# Walking a Binder Across a Coatomer Alpha Surface

The target is the coatomer alpha subunit C-terminal domain-containing protein from Eumetazoa.

Target sequence: MRNWQDGGGRSGLPAVNLQLSDLATRLQTCYHLTTSGKFNEAVEKLRQLLLSVPLLIVDSKQEMAEAQQLVDICREYLVGLLMEIARKDLPKVVENAKRNAEMAAYFTHCQLQPVHQILTLRTAVNLFFKLKQMKTCASFCKRLLELGPKAEVAAQIRKVLAVAEKEPNDTHELQYDEHNPFVVCSRKFKPLYRGKPQVKCPFCGASYSPDITGEICDVCQVAEVGRDATGLKICTIQSGR

Starting binder sequence: MKNLSEKERERVLEMIGSDIFDLMFDVVKNGLSEEEVERKLREYAEKVKKYFDEDAEAYLTNRYEDLMQYGS

Predicted structure:
Amino acid sequence: MRNWQDGGGRSGLPAVNLQLSDLATRLQTCYHLTTSGKFNEAVEKLRQLLLSVPLLIVDSKQEMAEAQQLVDICREYLVGLLMEIARKDLPKVVENAKRNAEMAAYFTHCQLQPVHQILTLRTAVNLFFKLKQMKTCASFCKRLLELGPKAEVAAQIRKVLAVAEKEPNDTHELQYDEHNPFVVCSRKFKPLYRGKPQVKCPFCGASYSPDITGEICDVCQVAEVGRDATGLKICTIQSGR
Amino acid sequence: MKNLSEKERERVLEMIGSDIFDLMFDVVKNGLSEEEVERKLREYAEKVKKYFDEDAEAYLTNRYEDLMQYGS
């Protein structure tokens, strides 16, 4: 807290005693909630964390970059977890089998910590193996093994990979092109492939189809998609450091 | 599930996830009957029963059905 301690304090700067390390500690709690499968609780905590970032006072360009990284991490987890919650809420009927697999595949492309990447890939492997979507299943297996999972998990994945590679055929037409870079629309949970139009939340950076412009971001729940969010900018008090 | 420590909860969830994966693999590869699936779920539930206040078998069955969903 510096405004009231600094006789030269100025209006418009945050007055709370909040440090980047405090938010990093809270992020660890969010990781544990995610690992434990407490996704709704993780979403709640991640949103609180995300909304705390504009309250930071950073002293350097390095700290500014770290604060932005924290925003990006929160966004990636929130998009992924909101999508996973929505996937689990899909009616469990045959008509949703493709959609279910597609959303699980999209989750594997969220920029998560390796321990959570492994969890998303295990789910995708299971669903694609069940669907007999073997070419793509094998691709998930290879991505998973490259992350260096525990020996028991690696052995299980190698068993699936061996079966999938015997007849590596994809029989379902899914809206998933693993070789074409994309981001997920945070409301529709569909891929926005490179070169396709998209708009972003000005605060958290969540991506949307352009028809969402002007609506409230589903991720942060405070900024308008495709608009200016000047009041949510990270503040600095010691420029040039 | 009981109020476990964070580490215990993670370990229990990994044990369950591993068993559910093995069951899924057996079903897809070997075509297990519904009775065999139920028996294996009961068997796996016994391994973790002490970590649950209530019906561990129902929990594992739900996890399996979420994984296998739309299959029958």

Every structure and every binding effect described here was computed; none was measured in a laboratory.

## D22N

The first replacement was D22N, in helix 1 of the binder. In the starting design, the first reference, D22 hydrogen-bonded to the target's Q156. The predicted verdict for this variant was neutral for binding, and the reference stayed as it was. N22 kept the hydrogen bond to Q156. Asparagine is close to aspartate in size and still polar, which probably explains why losing the charge mattered so little.

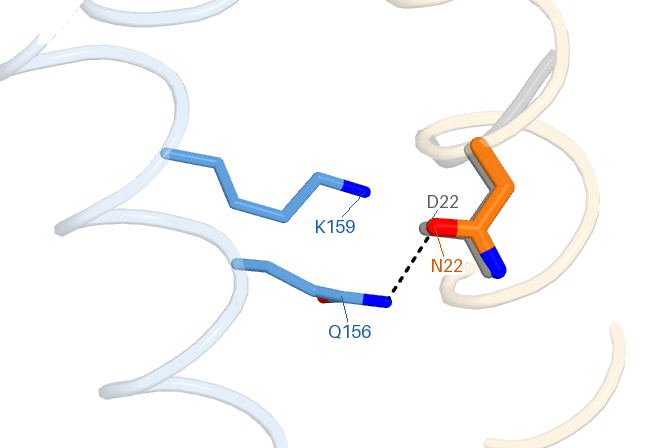
Close-up of D22N with the target's Q156 and K159; the old side chain is gray, the new one orange and the target's residues blue. Each close-up shows one of several predicted models, with close polar atoms joined by dashes; the description keeps to bonds found in a majority of the models.

## V28A + G71Y

This step joined V28A, in helix 1, with G71Y, in the loop after helix 3. V28 had rested against the target's F129 and K130, while G71 made only slight contact with K130. With both replacements made, recognition of the target was predicted to deteriorate badly, so the reference was kept. The model did not settle on a trustworthy arrangement, so no new contacts can be read. Alanine offers less greasy surface and tyrosine adds bulk, but the pair cannot show which did the harm.

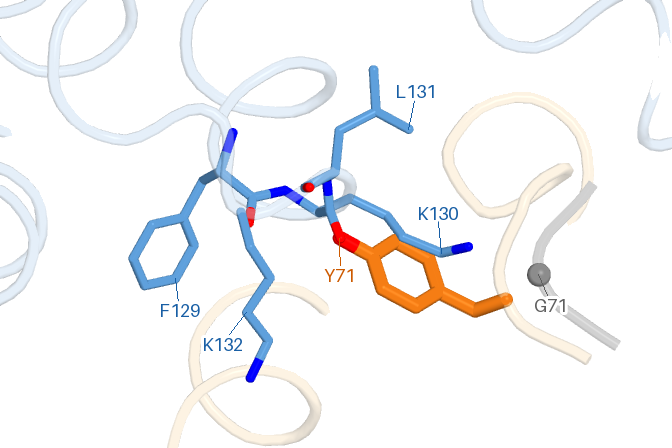
Close-up of G71Y, laid onto the earlier design's pose, with the target's F129, K130, L131 and K132.

## R9V

R9 sits near the start of helix 1. Its side chain hydrogen-bonded to the backbone of the target's S36 and lay along K38, another positive residue. If R9V were tested, it would be expected to come out level with the reference, which did not change. V9 touched S36 only lightly. Elsewhere, the binder's E10 gained a hydrogen bond to H32, and Y70 gained one to the backbone of L90. Relief from the like charge of K38 may have offset the lost hydrogen bond.

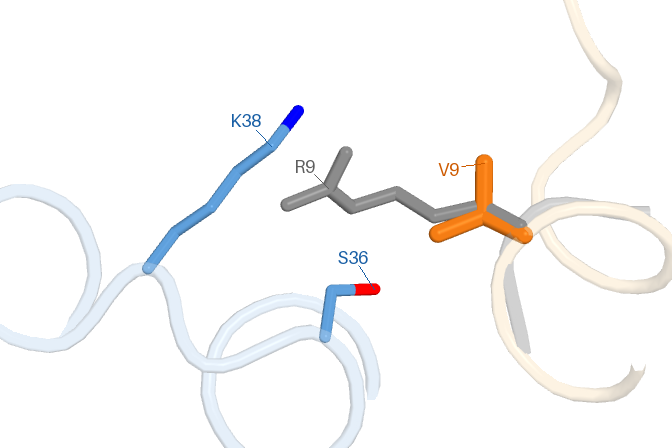
Close-up of R9V with the target's S36 and K38.

## F21Q + L67F

Here a helix 1 residue and a helix 3 residue changed together. F21 had packed on the target's N126, Q156 and V160; L67 had packed on N126. Relative to the reference, the pair seemed, by prediction, to favor complex formation strongly, and it became the new reference.

Q21 hydrogen-bonded to N126 and kept touching Q156, while F67 still packed on N126. The whole pose also shifted. R9 let go of S36 and K38, the backbone of Q69 hydrogen-bonded to N100, and Y70 gained hydrogen bonds from its backbone to R87 and from its side chain to the backbone of K88. This firmer hold at the end of helix 3 may underlie the gain, but the two replacements cannot be credited separately.

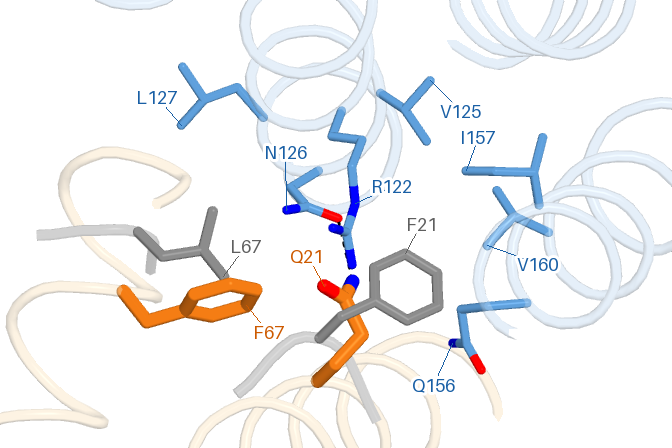
Close-up of F21Q and L67F with the target's R122, V125, N126, L127, Q156, I157 and V160.

## F25A + S72N

F25, in helix 1, packed on the target's F129, K159, V160 and V163. S72, the binder's last residue, hydrogen-bonded to K88 and touched T123. Binding to the target was what was assessed, and the double variant was predicted to bind less strongly than the reference, which was retained. A25 reached only F129. N72, by contrast, hydrogen-bonded to E84, K88 and T123, and Q21 added a bond to Q156. The likely reason is the loss of phenylalanine's broad hydrophobic surface, which the added polar contacts did not make up for, though F25A was not tried alone.

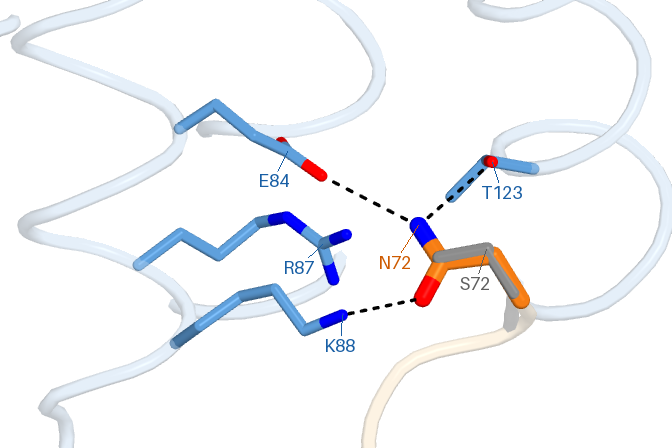
Close-up of S72N with the target's E84, R87, K88 and T123.

## F67Y + M68G

These neighbors lie in helix 3. F67 packed on the target's N126; M68 covered K130 with its side chain and hydrogen-bonded to it through its backbone. Predicted binding affinity following the two replacements turned out far lower, and the reference stood. Again the model gave no arrangement reliable enough to read contacts from. Glycine has no side chain to cover K130 and tends to loosen a helix, which is a plausible cause, but tyrosine's part cannot be separated from it.

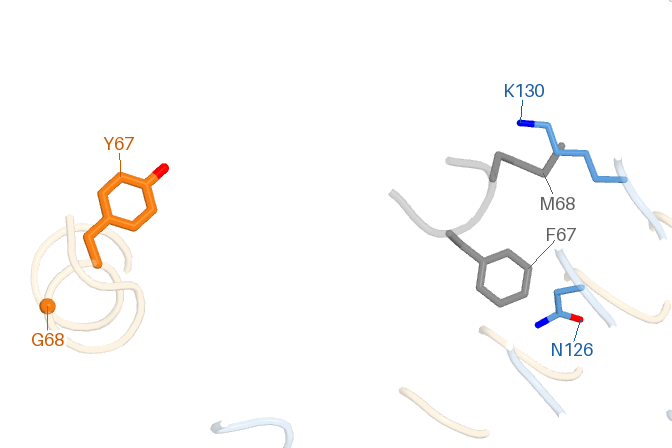
Close-up of F67Y and M68G, laid onto the earlier design's pose, with the target's N126 and K130.

## Q21E + Y70L

Q21 hydrogen-bonded to the target's N126 and touched Q156. Y70, near the end of helix 3, packed on R87, K88 and K92, with a backbone hydrogen bond to R87 and side-chain hydrogen bonds to the backbones of K88 and L90. The predicted verdict was strongly destabilizing for binding, so neither replacement was carried forward.

The pose shifted. E21 formed a salt bridge with R122 and hydrogen bonds to N126 and Q156, and E14 also paired with R122. L70, however, touched only A97, and F25 lost K159 and V163. Leucine has neither an aromatic ring nor a hydroxyl, so it probably could not replace Y70's contacts; the new salt bridges did not rescue the pair.

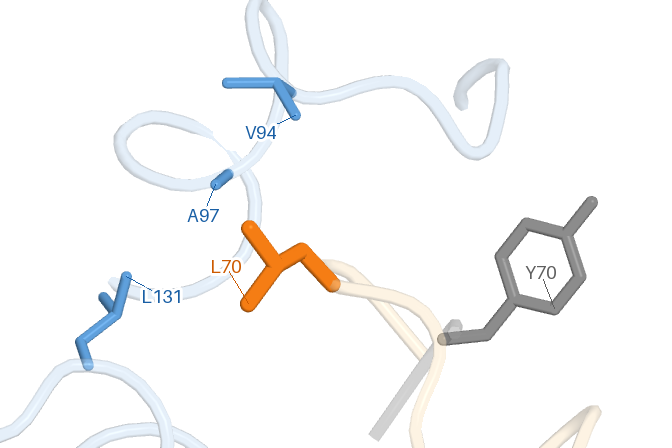
Close-up of Y70L, with the old binder laid onto the new pose, and the target's V94, A97 and L131.

## F67Y + Y70S

F67 packed on the target's N126, and Y70 made the same contacts with R87, K88, K92 and L90 as before. Should both replacements be made, recognition of the target was predicted to deteriorate severely; the reference remained. Y67 still packed on N126, but S70 found no steady partner, and S72 lost its hydrogen bond to K88. Serine is probably too small to fill tyrosine's place, although F67Y may have contributed.

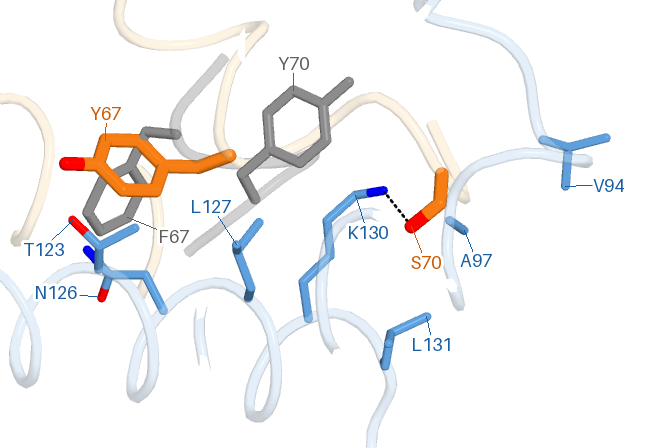
Close-up of F67Y and Y70S, with the old binder laid onto the new pose, and the target's V94, A97, T123, N126, L127, K130 and L131.

## V28A

This time the helix 1 replacement was made alone. V28 packed on the target's F129. If tested, V28A would be expected to come out behind the reference, which was left unchanged. A28 still touched F129, and its backbone gained a hydrogen bond to K132. Nearby, though, M24 lost F129, and F25 exchanged K159 and V163 for N126. Alanine's smaller hydrophobic surface is the likely weakness.

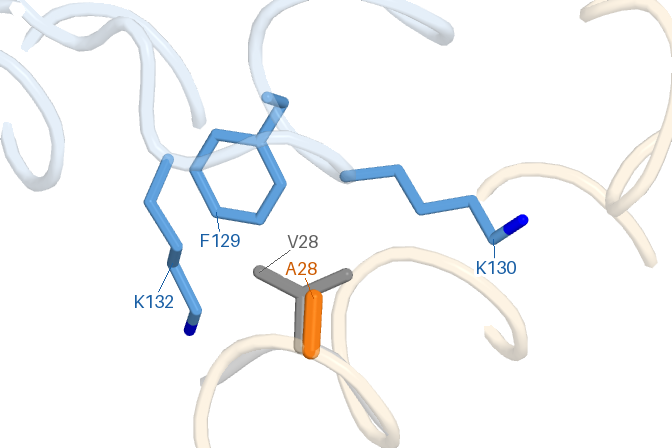
Close-up of V28A with the target's F129, K130 and K132.

## Q21W + V28F

Both helix 1 positions received large aromatic residues. Q21 had hydrogen-bonded to the target's N126 and touched Q156; V28 had packed on F129. Relative to the reference, the pair seemed, by prediction, to leave complex formation unaffected, and it was not adopted. W21 spread over R122, V125, N126, Q156 and I157, and F28 covered F129 and K130. Meanwhile M24 lost F129, F67 lost N126 and M68 no longer packed on K130. New contacts near position 21 may simply have been paid for by these losses.

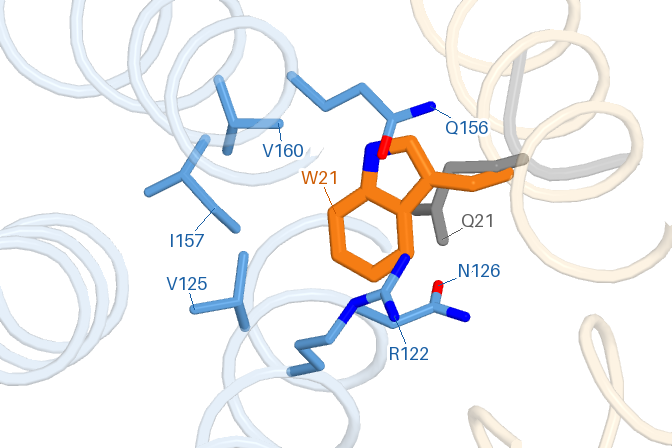
Close-up of Q21W with the target's R122, V125, N126, Q156, I157 and V160.

## Y70W

Y70 still packed on the target's R87, K88 and K92, with its backbone bonded to R87 and its side chain to the backbones of K88 and L90. Assessed for binding to the target, the Y70W variant was predicted to bind more strongly than the reference, and it took over that role. W70 gave up the side-chain hydrogen bonds but kept the backbone one to R87, and it packed on L90 and N100 as well as the earlier residues. Tryptophan's larger aromatic surface probably outweighed the lost hydrogen bonds.

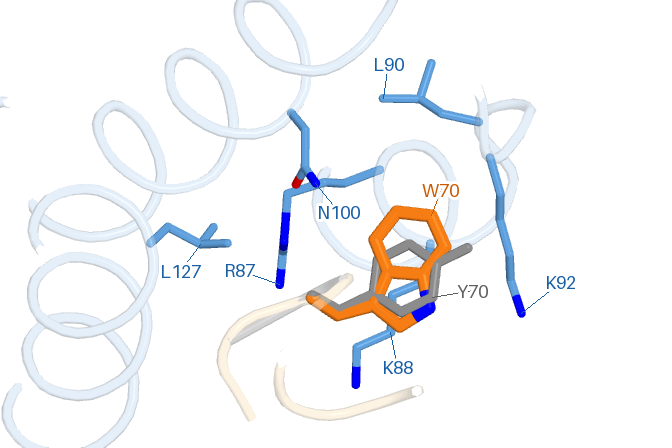
Close-up of Y70W with the target's R87, K88, L90, K92, N100 and L127.

## F67M + S72T

F67 packed on the target's N126; S72 hydrogen-bonded to K88 and touched T123. Predicted binding affinity following the two replacements turned out unchanged, and the reference was kept. M67 still packed on N126, and T72 kept its hydrogen bond while also packing on K88. The binder's D66 lost a salt bridge with K92, while E14 and D22 gained salt bridges with K150 and K159. Both new residues resemble the old in polarity, which fits the level result.

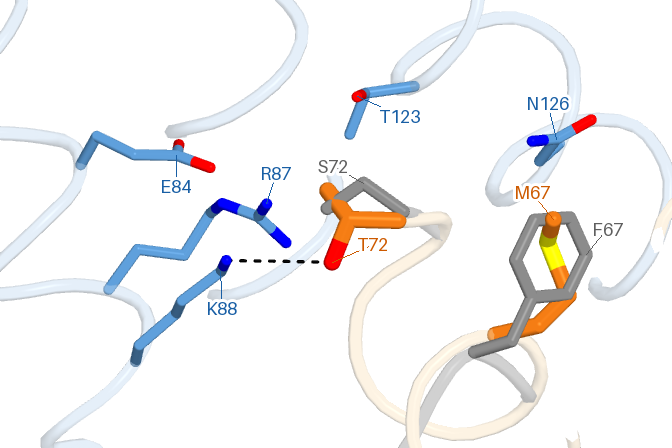
Close-up of F67M and S72T with the target's E84, R87, K88, T123 and N126.

## Q21F + S72N

Q21 now hydrogen-bonded to the target's R122 and N126, and S72 to K88, with T123 alongside. The predicted verdict was stabilizing for binding, and both replacements entered the new reference, returning position 21 to its original phenylalanine. F21 packed on Q156 and V160. N72 hydrogen-bonded to E84, K88 and T123, and D22 gained a salt bridge with K159. A greasy ring against V160 and a more versatile polar group at the end of the chain both look favorable, but their shares are unknown.

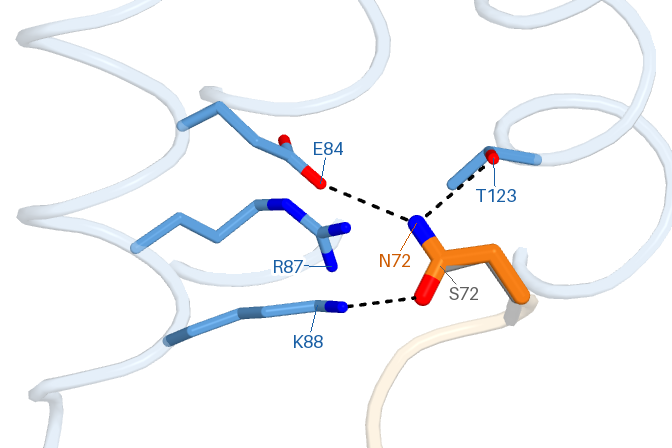
Close-up of S72N with the target's E84, R87, K88 and T123.

## F21W + W70Y

F21 packed on the target's Q156 and V160. W70 packed on R87, K88, L90, K92 and N100, with a backbone hydrogen bond to R87. Should both replacements be made, recognition of the target was predicted to continue unaltered, so the reference held. W21 kept F21's contacts and hydrogen-bonded to N126. Y70 kept the backbone bond and packed on K88, K92 and N100, while its side chain bonded to the backbone of L90. The salt bridge between D22 and K159 was lost. Each position remained aromatic, which may be why little changed overall.

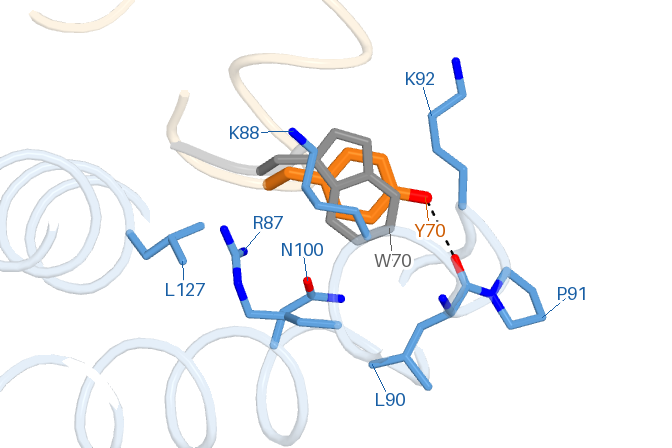
Close-up of W70Y with the target's R87, K88, L90, P91, K92, N100 and L127.

## W70Y + G71Q

W70 made the contacts just described, and the backbone of G71 hydrogen-bonded to the target's N126. If tested, this pair would be expected to come out far behind the reference, which was retained. The pose shifted: Y70 packed on K92, V93, N96, A97 and N100 but lost its bond to R87, and Q71 packed on K130 in place of the bond to N126. D22 also lost K159. Since W70Y had been tolerated beside F21W, the bulkier residue at 71 is a reasonable suspect, though it was never isolated.

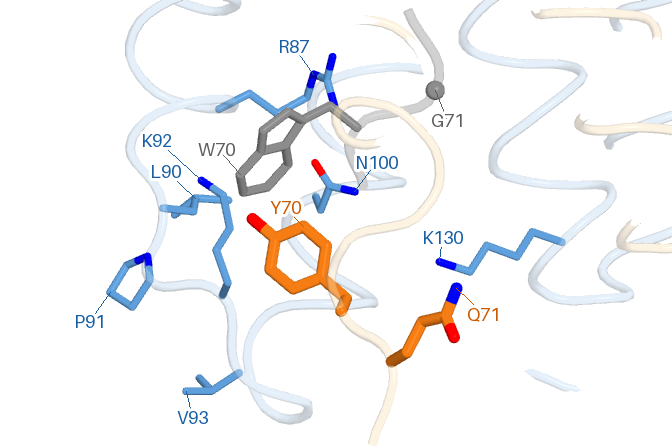
Close-up of W70Y and G71Q, with the old binder laid onto the new pose, and the target's R87, L90, P91, K92, V93, N100 and K130.

## The best design

The best design overall was the reference from Q21F + S72N. It differs from the start by L67F, Y70W and S72N, and is predicted to bind far better.

Best binder sequence: MKNLSEKERERVLEMIGSDIFDLMFDVVKNGLSEEEVERKLREYAEKVKKYFDEDAEAYLTNRYEDFMQWGN

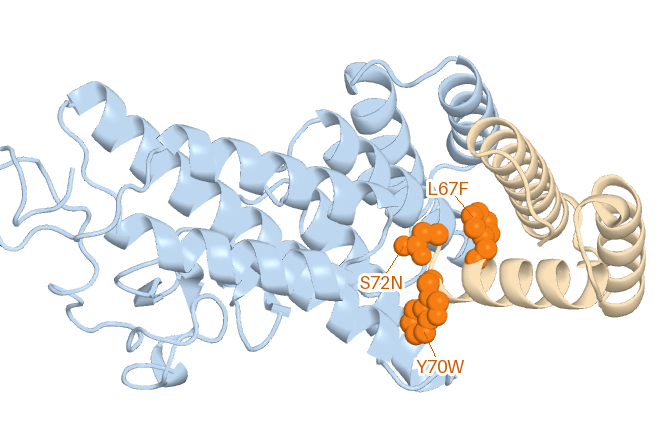
The whole complex, with the target pale blue, the binder pale orange and the side chains that differ from the start shown as orange spheres.

## What this target wants from a binder

The predictions favor a hydrophobic face on helix 1. F25 covers the target's F129, K159, V160 and V163, and its one replacement, by alanine, appeared in a weaker pair. V28 should stay larger than alanine, the clearest single lesson here; phenylalanine was tolerated there alongside Q21W. Position 21 is more forgiving: phenylalanine, glutamine and tryptophan all appeared in competitive designs, while glutamate appeared only in a failing pair.

At the end of helix 3, position 70 calls for a broad aromatic side chain over R87, K88, L90, K92 and N100. Tryptophan beat tyrosine when tested alone, and leucine and serine appeared only in failing pairs. Position 67 accepts phenylalanine or methionine against N126; tyrosine fared badly there, but always with a risky partner. M68 is best left covering K130, and G71 left as glycine, though neither was tested in isolation. Position 72 suits a small polar residue, with asparagine promising but unproven by itself.

The target's surface is rich in lysine, so acidic residues such as E14 and D22 are reasonable near K150 and K159. Their salt bridges look helpful rather than essential, since D22N was neutral in the starting design. What the predictions advise against most is trimming the hydrophobic and aromatic contacts in the hope that new polar ones will compensate.